Scientist: The target is the Cro protein from Timquatrovirus, and the binder is a 65-residue minibinder.

Target sequence: MAAMTAPRHELRWNPGKVSKTLARLGIRDRTALAKRVGMPKSTIYAAFDADWSGVATTNVLAQVAGTLGVSLLDLVTEPAPRQNRKVQKTAPRPSVQKTGMTVVV

Starting design: PFSESLREAFRRLIRNVARQNGMSEETIKALLRLLDEYFEADDPEALNELLVKIVREVSALASDD

This is the structural model for those sequences.
């Protein structure tokens, strides 16, 4: 399945604001966040790095902001246009299924 | 896939944004209609762009240059 269709704009978590906001709500780590918003841990771990950085996808952002009732500005930075012109987010890297093609990439 | 819980969460997000920024009921209704329309269409790109527009609006309201 090719996921070449990237959104025209990308929202990213603001790690400092996320960390501070979640701490105020008693949420100390990604496991606690997953519990609080009722999402699988794997989904939250994919959405946030341990330092609370990462890409704020529609599903996760809506669930987190909607459930916690926090301001969007407390979670994400200003939206930015994707800098990649046509390049898919997977970039012509060797696919996870095939690593034998790491000669040049 | 989109779920009822995502729709509820998105509704809550819209209500929270409206409350936090003093948006009119007409604006809230318009956003909720767009949400409903995009949810019915199962169009994740449209939902993403709706979120982007909301964040931009909130940013613009918070910025005073």
């Amino acid at each position: 399945m090719a996921a070449m269709t990237a959104p025209r704009h990308e929202l990213r978590w603001n790690p400092g604001k996320v960390s501070k906001t979640l701490a105020r709500l008693g949420i100390r780590d990604r496991t606690a966040l997953a519990k609080r918003v009722g999402m699988p841990k794997s989904t939250i771990y994919a959405a946030f790095d341990a330092d609370w950085s990462g890409v704020a996808t529609t599903n996760v952002l809506a669930q987190v902001a909607g459930t916690l009732g926090v301001s969007l500005l407390d979670l994400v930075t200003e939206p930015a246009p994707r800098q990649n012109r046509k390049v898919q987010k997977t970039a012509p890297r060797p696919s996870v299924q095939k690593t034998g093609m790491t000669v040049v990439v | 896939p989109f779920s009822e819980s995502l729709r509820e969460a998105f509704r809550r997000l819209i209500r929270n944004v409206a409350r936090q920024n003093g948006m009119s009921e007409e604006t809230i209704k318009a956003l909720l209609r767009l949400l409903d329309e995009y949810f019915e269409a199962d169009d994740p790109e449209a939902l993403n762009e709706l979120l982007v527009k909301i964040v931009r609006e909130v940013s613009a309201l918070a910025s005073d240059d």

How does the design sit?

Colleague: All the structures and binding outcomes here are computed, and none is measured. The binder's first helix lays L6, A9, F10, R12, L13 and V17 along the target's N59, A62, Q63, A65, G66 and L72. Its third helix sets L51, V52, I54, V55 and V58 against the target's L11, T58, L61, L72, L73, V76 and P79. Binder N48, E49 and R56 hydrogen-bond to the target's loop residue H9.

Scientist: What happens with S5R and L51I together? Binder S5 hydrogen-bonds to target Q63, and L51 rests on target T58 and L61.

Colleague: The pair is predicted to diminish binding sharply, and no reliable pose emerges. Isoleucine branches close to the backbone and may fit poorly where leucine sits, but this variant cannot separate the two substitutions.

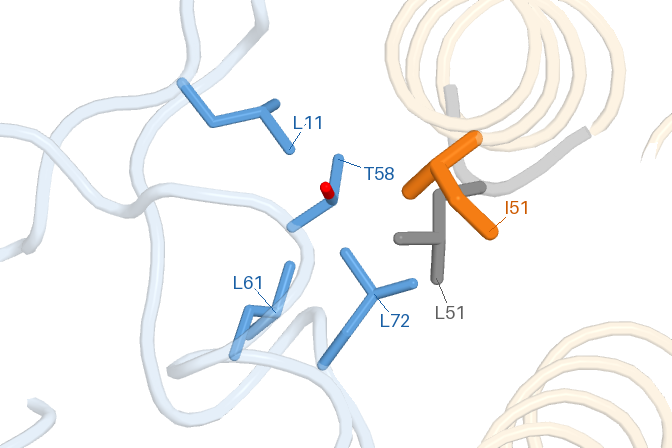
L51I near target L11, T58, L61 and L72, with the old side chain gray, the new one orange and target residues blue. The close-ups each come from a single predicted structure, whose polar contacts are dashed; the text goes by what most predictions agree on, which may be fewer bonds.

Scientist: Take F10I, where the binder's phenylalanine lies against target A62.

Colleague: That is expected to hurt badly, leaving the binder without a dependable placement. Isoleucine is also hydrophobic, so the ring's reach and flat shape probably matter.

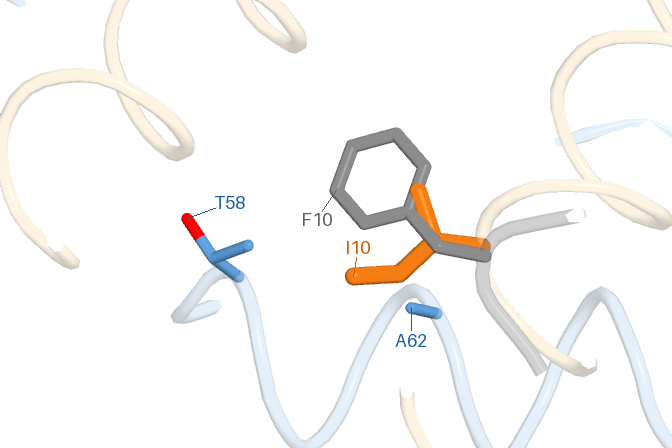
F10I beside target T58 and A62.

Scientist: How about A9Q with L51N? Binder A9 touches target Q63, and L51 covers target T58 and L61.

Colleague: Predicted binding falls steeply, with no trustworthy pose. Glutamine may crowd the alanine's space, and asparagine brings a polar amide to a largely nonpolar patch. Either could be responsible.

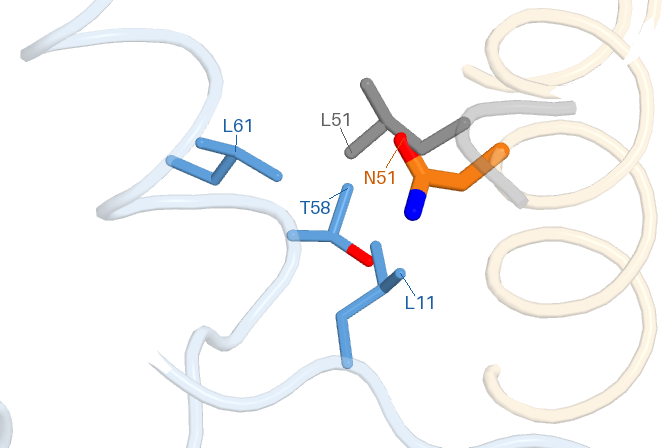
L51N, laid onto the earlier design's pose, with target L11, T58 and L61.

Scientist: In the third helix, binder S59 only grazes target L73 and E78. What does S59R do?

Colleague: It is predicted to boost binding, and this variant becomes the incumbent. Arginine lies along both residues and forms a salt bridge with E78, so its length and positive charge likely exploit a surface serine hardly reaches. Binder F10 also gains target T58, and L51 gains target L11, while E49 loses its hydrogen bond to target H9 and I54 leaves target L72.

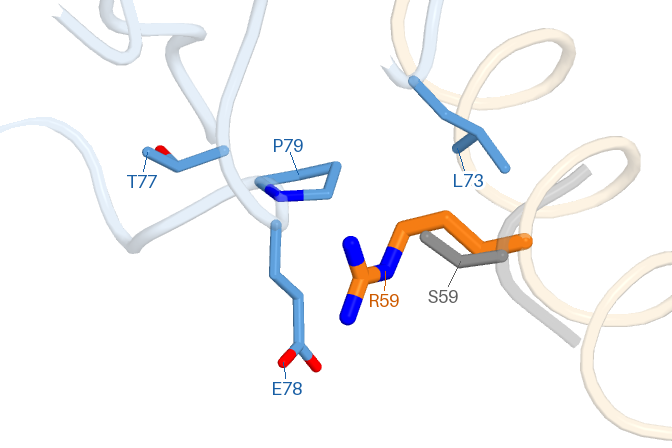
S59R with target L73, T77, E78 and P79.

Scientist: With R59 kept, consider R12Y. The binder's arginine leans on target G66.

Colleague: The substitution is expected to hurt greatly, and the binder finds no convincing pose. Glycine leaves the target's backbone exposed, and a flexible arginine may follow that surface better than a rigid ring.

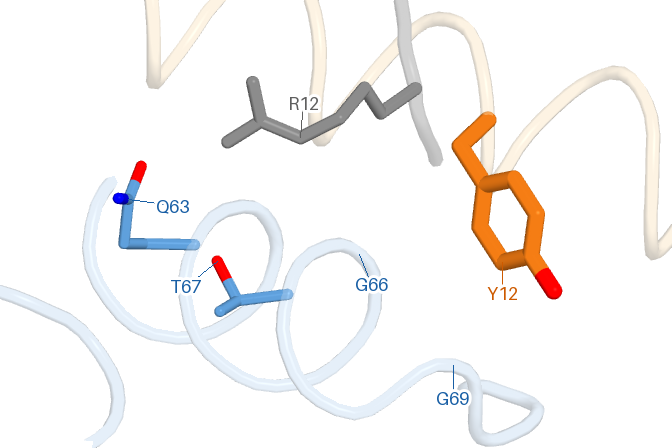
R12Y near target Q63, G66, T67 and G69.

Scientist: What about A9N? In the incumbent, that alanine nestles against target A62 and Q63.

Colleague: It is predicted to diminish binding severely. Asparagine hydrogen-bonds to Q63, but the alanine's packing disappears, as does binder S5's bond to Q63. Binder R12 gains a bond to the target's G66 backbone, and V17 meets target S71, without making up the loss. A small, helix-friendly side chain seems to suit this close approach.

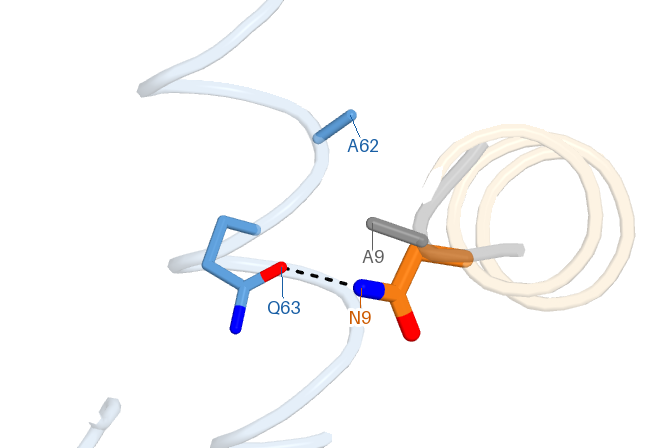
A9N against target A62 and Q63.

Scientist: Binder L6 sits against target N59. How does L6E fare?

Colleague: Expected binding is much weaker. Glutamate hydrogen-bonds to N59, and binder Q20 and N48 pick up target S71 and T58. However, binder L13 loses target A65, and L51 loses target L11 and L61. I infer that the charged side chain unsettles hydrophobic packing well beyond its own position.

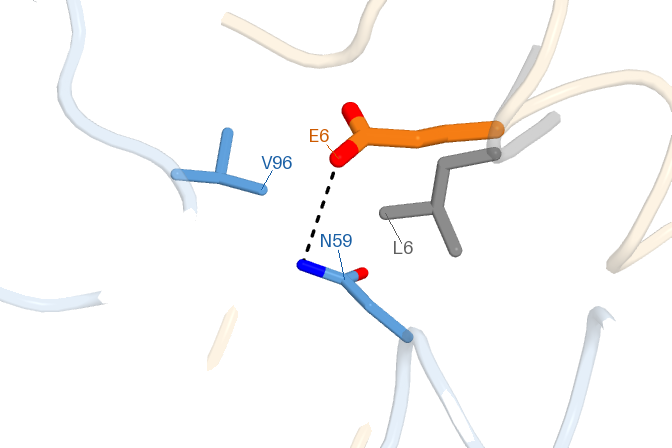
L6E with target N59 and V96, the old binder laid onto the new pose.

Scientist: Suppose we combine N16S and L51M. Binder N16 skims target A65, G66 and G69, while L51 contacts target L11, T58 and L61.

Colleague: Predicted binding is essentially unchanged, so the incumbent stays. Serine just brushes G69. Methionine keeps T58 and L61 and trades L11 for target A62, while binder Q20 reaches target S71. A flexible hydrophobic chain can apparently stand in for leucine, although the two substitutions could be offsetting each other.

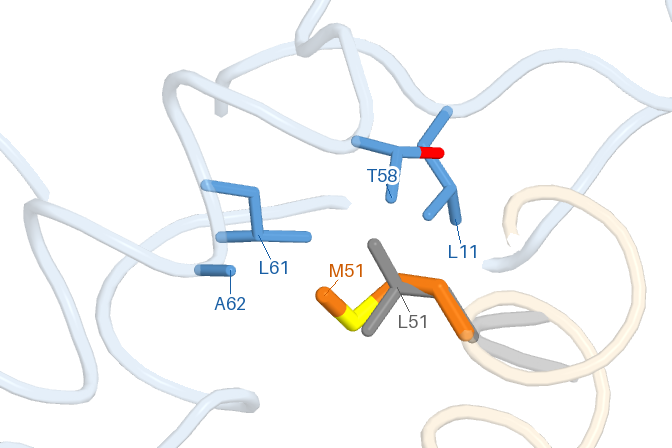
L51M among target L11, T58, L61 and A62.

Scientist: And A9N with N48S? Binder A9 meets target A62 and Q63, and N48 hydrogen-bonds to the backbone of target H9.

Colleague: Together they are expected to hurt heavily, and the pose becomes uncertain. Serine may be too short to reach that backbone, but A9N is already damaging alone, so we learn little about position 48.

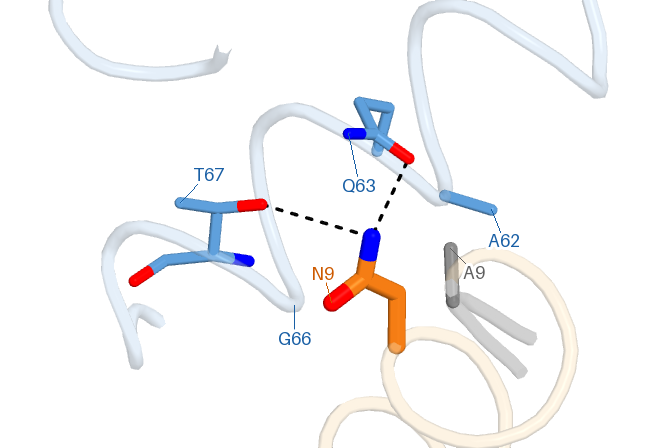
A9N near target A62, Q63, G66 and T67.

Scientist: What do L6M and R56F give? Binder L6 touches target N59, while R56 hydrogen-bonds to target H9 and lies against H9 and P79.

Colleague: They give a large predicted drop in binding, with no settled pose. Phenylalanine cannot supply arginine's hydrogen bond, which is a plausible cost, though methionine's different shape may contribute too.

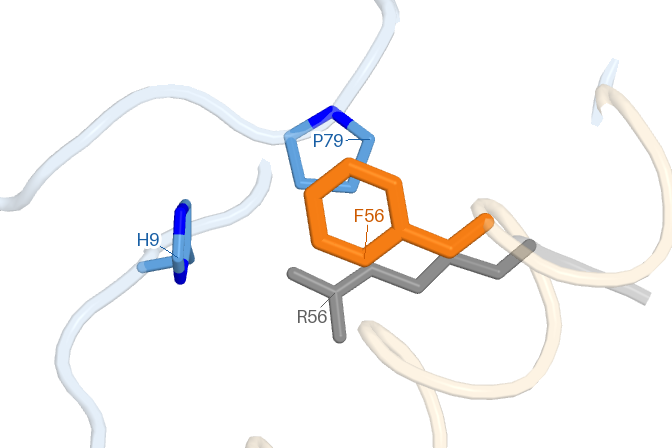
R56F beside target H9 and P79.

Scientist: Consider L51A alone, at the binder leucine that spans target L11, T58 and L61.

Colleague: This is predicted to diminish binding drastically, and no credible pose remains. Alanine presumably leaves a cavity. Taken with the methionine, isoleucine and asparagine variants, it suggests a need for a sizeable hydrophobic side chain that doesn't branch next to the backbone.

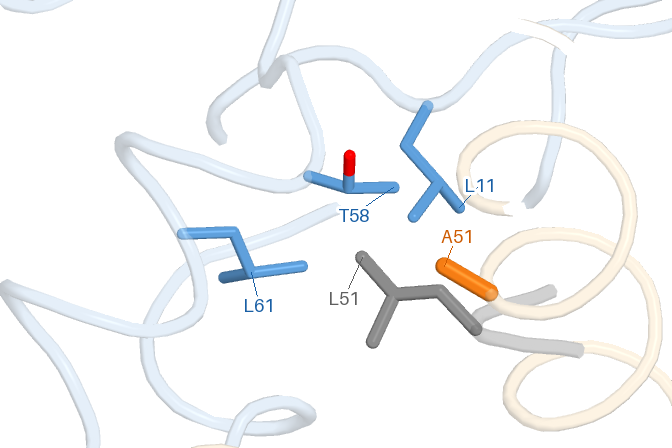
L51A facing target L11, T58 and L61.

Scientist: Binder Q20 hydrogen-bonds to the backbone of target G69 in the incumbent. What comes of Q20Y?

Colleague: It is expected to hurt. Tyrosine rests on target S71 and gives up the backbone bond, while binder L51 loses target L11. The ring's contact seems a poor exchange for an amide that can pair with this loop.

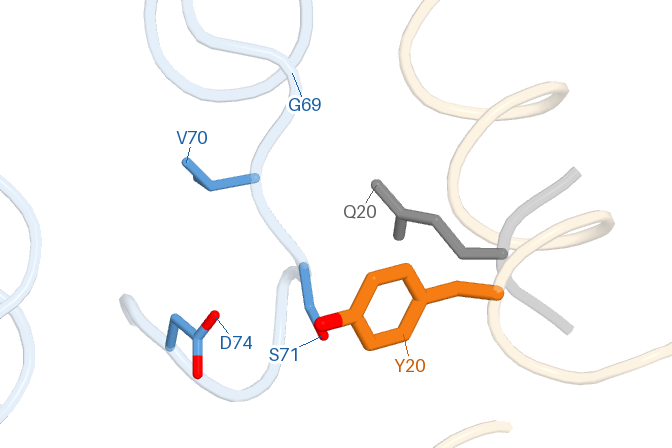
Q20Y near target G69, V70, S71 and D74.

Scientist: What if binder L6, next to target N59, takes a ring through L6F?

Colleague: Binding is predicted to suffer greatly, with no clear placement of the binder. The ring may be too bulky. Since glutamate also fares badly here, both size and nonpolar character appear to count.

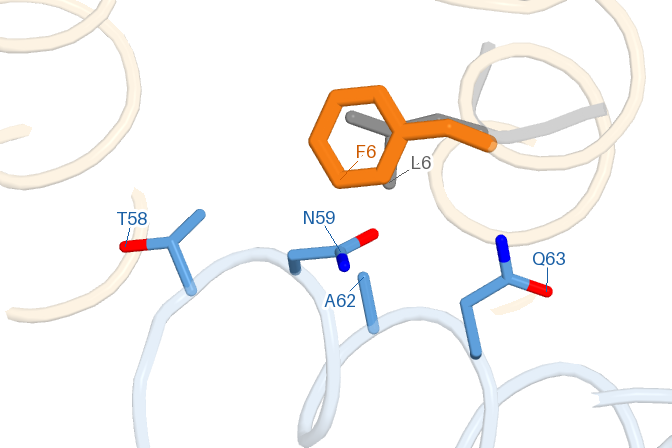
L6F with target T58, N59, A62 and Q63.

Scientist: How do L13V and A62L work out in the binder? L13 contacts target A62, A65 and L72, and the binder's own A62 scarcely reaches target L73.

Colleague: The combination is predicted to diminish binding. Valine keeps the same partners, the new leucine settles on L73, and binder I54 regains target L72, though L51 loses target L11. Those contacts don't clearly explain the decline. Valine's shorter reach and weaker preference for helices might, but neither substitution is isolated.

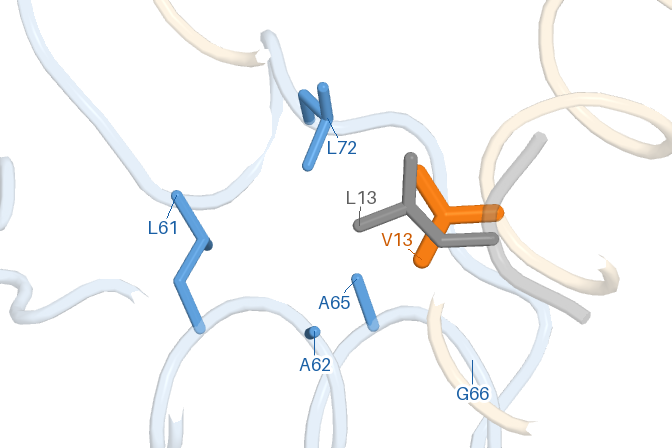
L13V among target L61, A62, A65, G66 and L72.

Scientist: Take N16F with R56T. Binder N16 lightly touches target A65, G66 and G69, and R56 lies on target H9 and P79, hydrogen-bonding to H9.

Colleague: That variant is expected to hurt substantially, and it yields no reliable pose. Phenylalanine may crowd the target's backbone, while threonine probably falls short of H9. Both variants that replace R56 do poorly, but each carries another substitution, so its importance remains an inference.

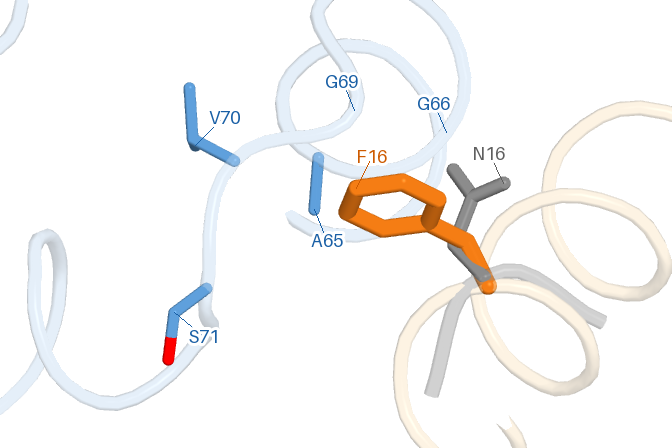
N16F, laid onto the earlier design's pose, with target A65, G66, G69, V70 and S71.

Scientist: What about S5R paired with N48H? Binder S5 hydrogen-bonds to target Q63, and N48 to the backbone of target H9.

Colleague: These are predicted to boost binding strongly, and the variant becomes the incumbent. Arginine lies against Q63 and reaches the backbone of target V37 and G38 with hydrogen bonds. Histidine keeps the H9 bond, adds one to target T58, and fits against target P7 and L11. Binder L47 now meets T58, and E49 contacts target R8 and bonds to its backbone.

Arginine's reach and histidine's polar ring plausibly secure more of the target's loops, but the credit cannot be divided. R5's presence here also suggests that L51I is the trouble in the earlier pairing, although the rest of the design differs too.

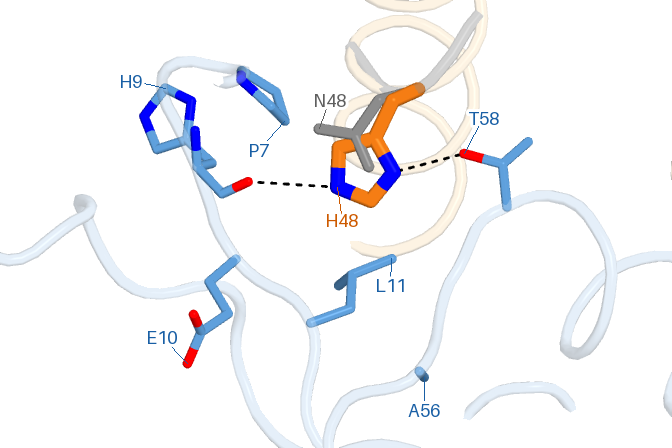
N48H with target P7, H9, E10, L11, A56 and T58.

Scientist: Which design is best overall?

Colleague: The one carrying S5R, N48H and S59R. It is predicted to bind far better than the start, with a confidently modelled interface.

Final design: PFSERLREAFRRLIRNVARQNGMSEETIKALLRLLDEYFEADDPEALHELLVKIVREVRALASDD

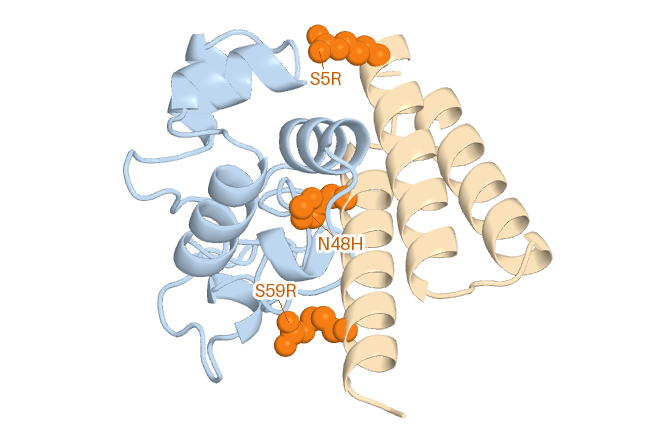
The whole final complex, with the target pale blue, the binder pale orange and side chains that differ from the start as orange spheres.

Scientist: So what does this target want from a binder?

Colleague: The predictions favor a closely fitted hydrophobic center. That means binder leucine at 6 against target N59, alanine at 9 and phenylalanine at 10 over target A62, and leucine, or perhaps methionine, at 51 against target T58 and L61. Binder L13, V17, V52, V55 and V58 extend that packing across target L11, L72, L73, V76 and P79, though most are untested.

Around the center, they favor polar side chains with enough reach. These are arginine at 59 for target E78, arginine at 12 and glutamine at 20 for the target's G66 and G69 backbone, and probably arginine at 56 for target H9. Arginine at 5, reaching target V37 and G38, and histidine at 48, beside target H9 and T58, are favored as a pair.

They argue against shrinking binder positions 10 or 51, putting aromatic rings at 6, 12 or 20, and trading close packing at 6 or 9 for a hydrogen bond.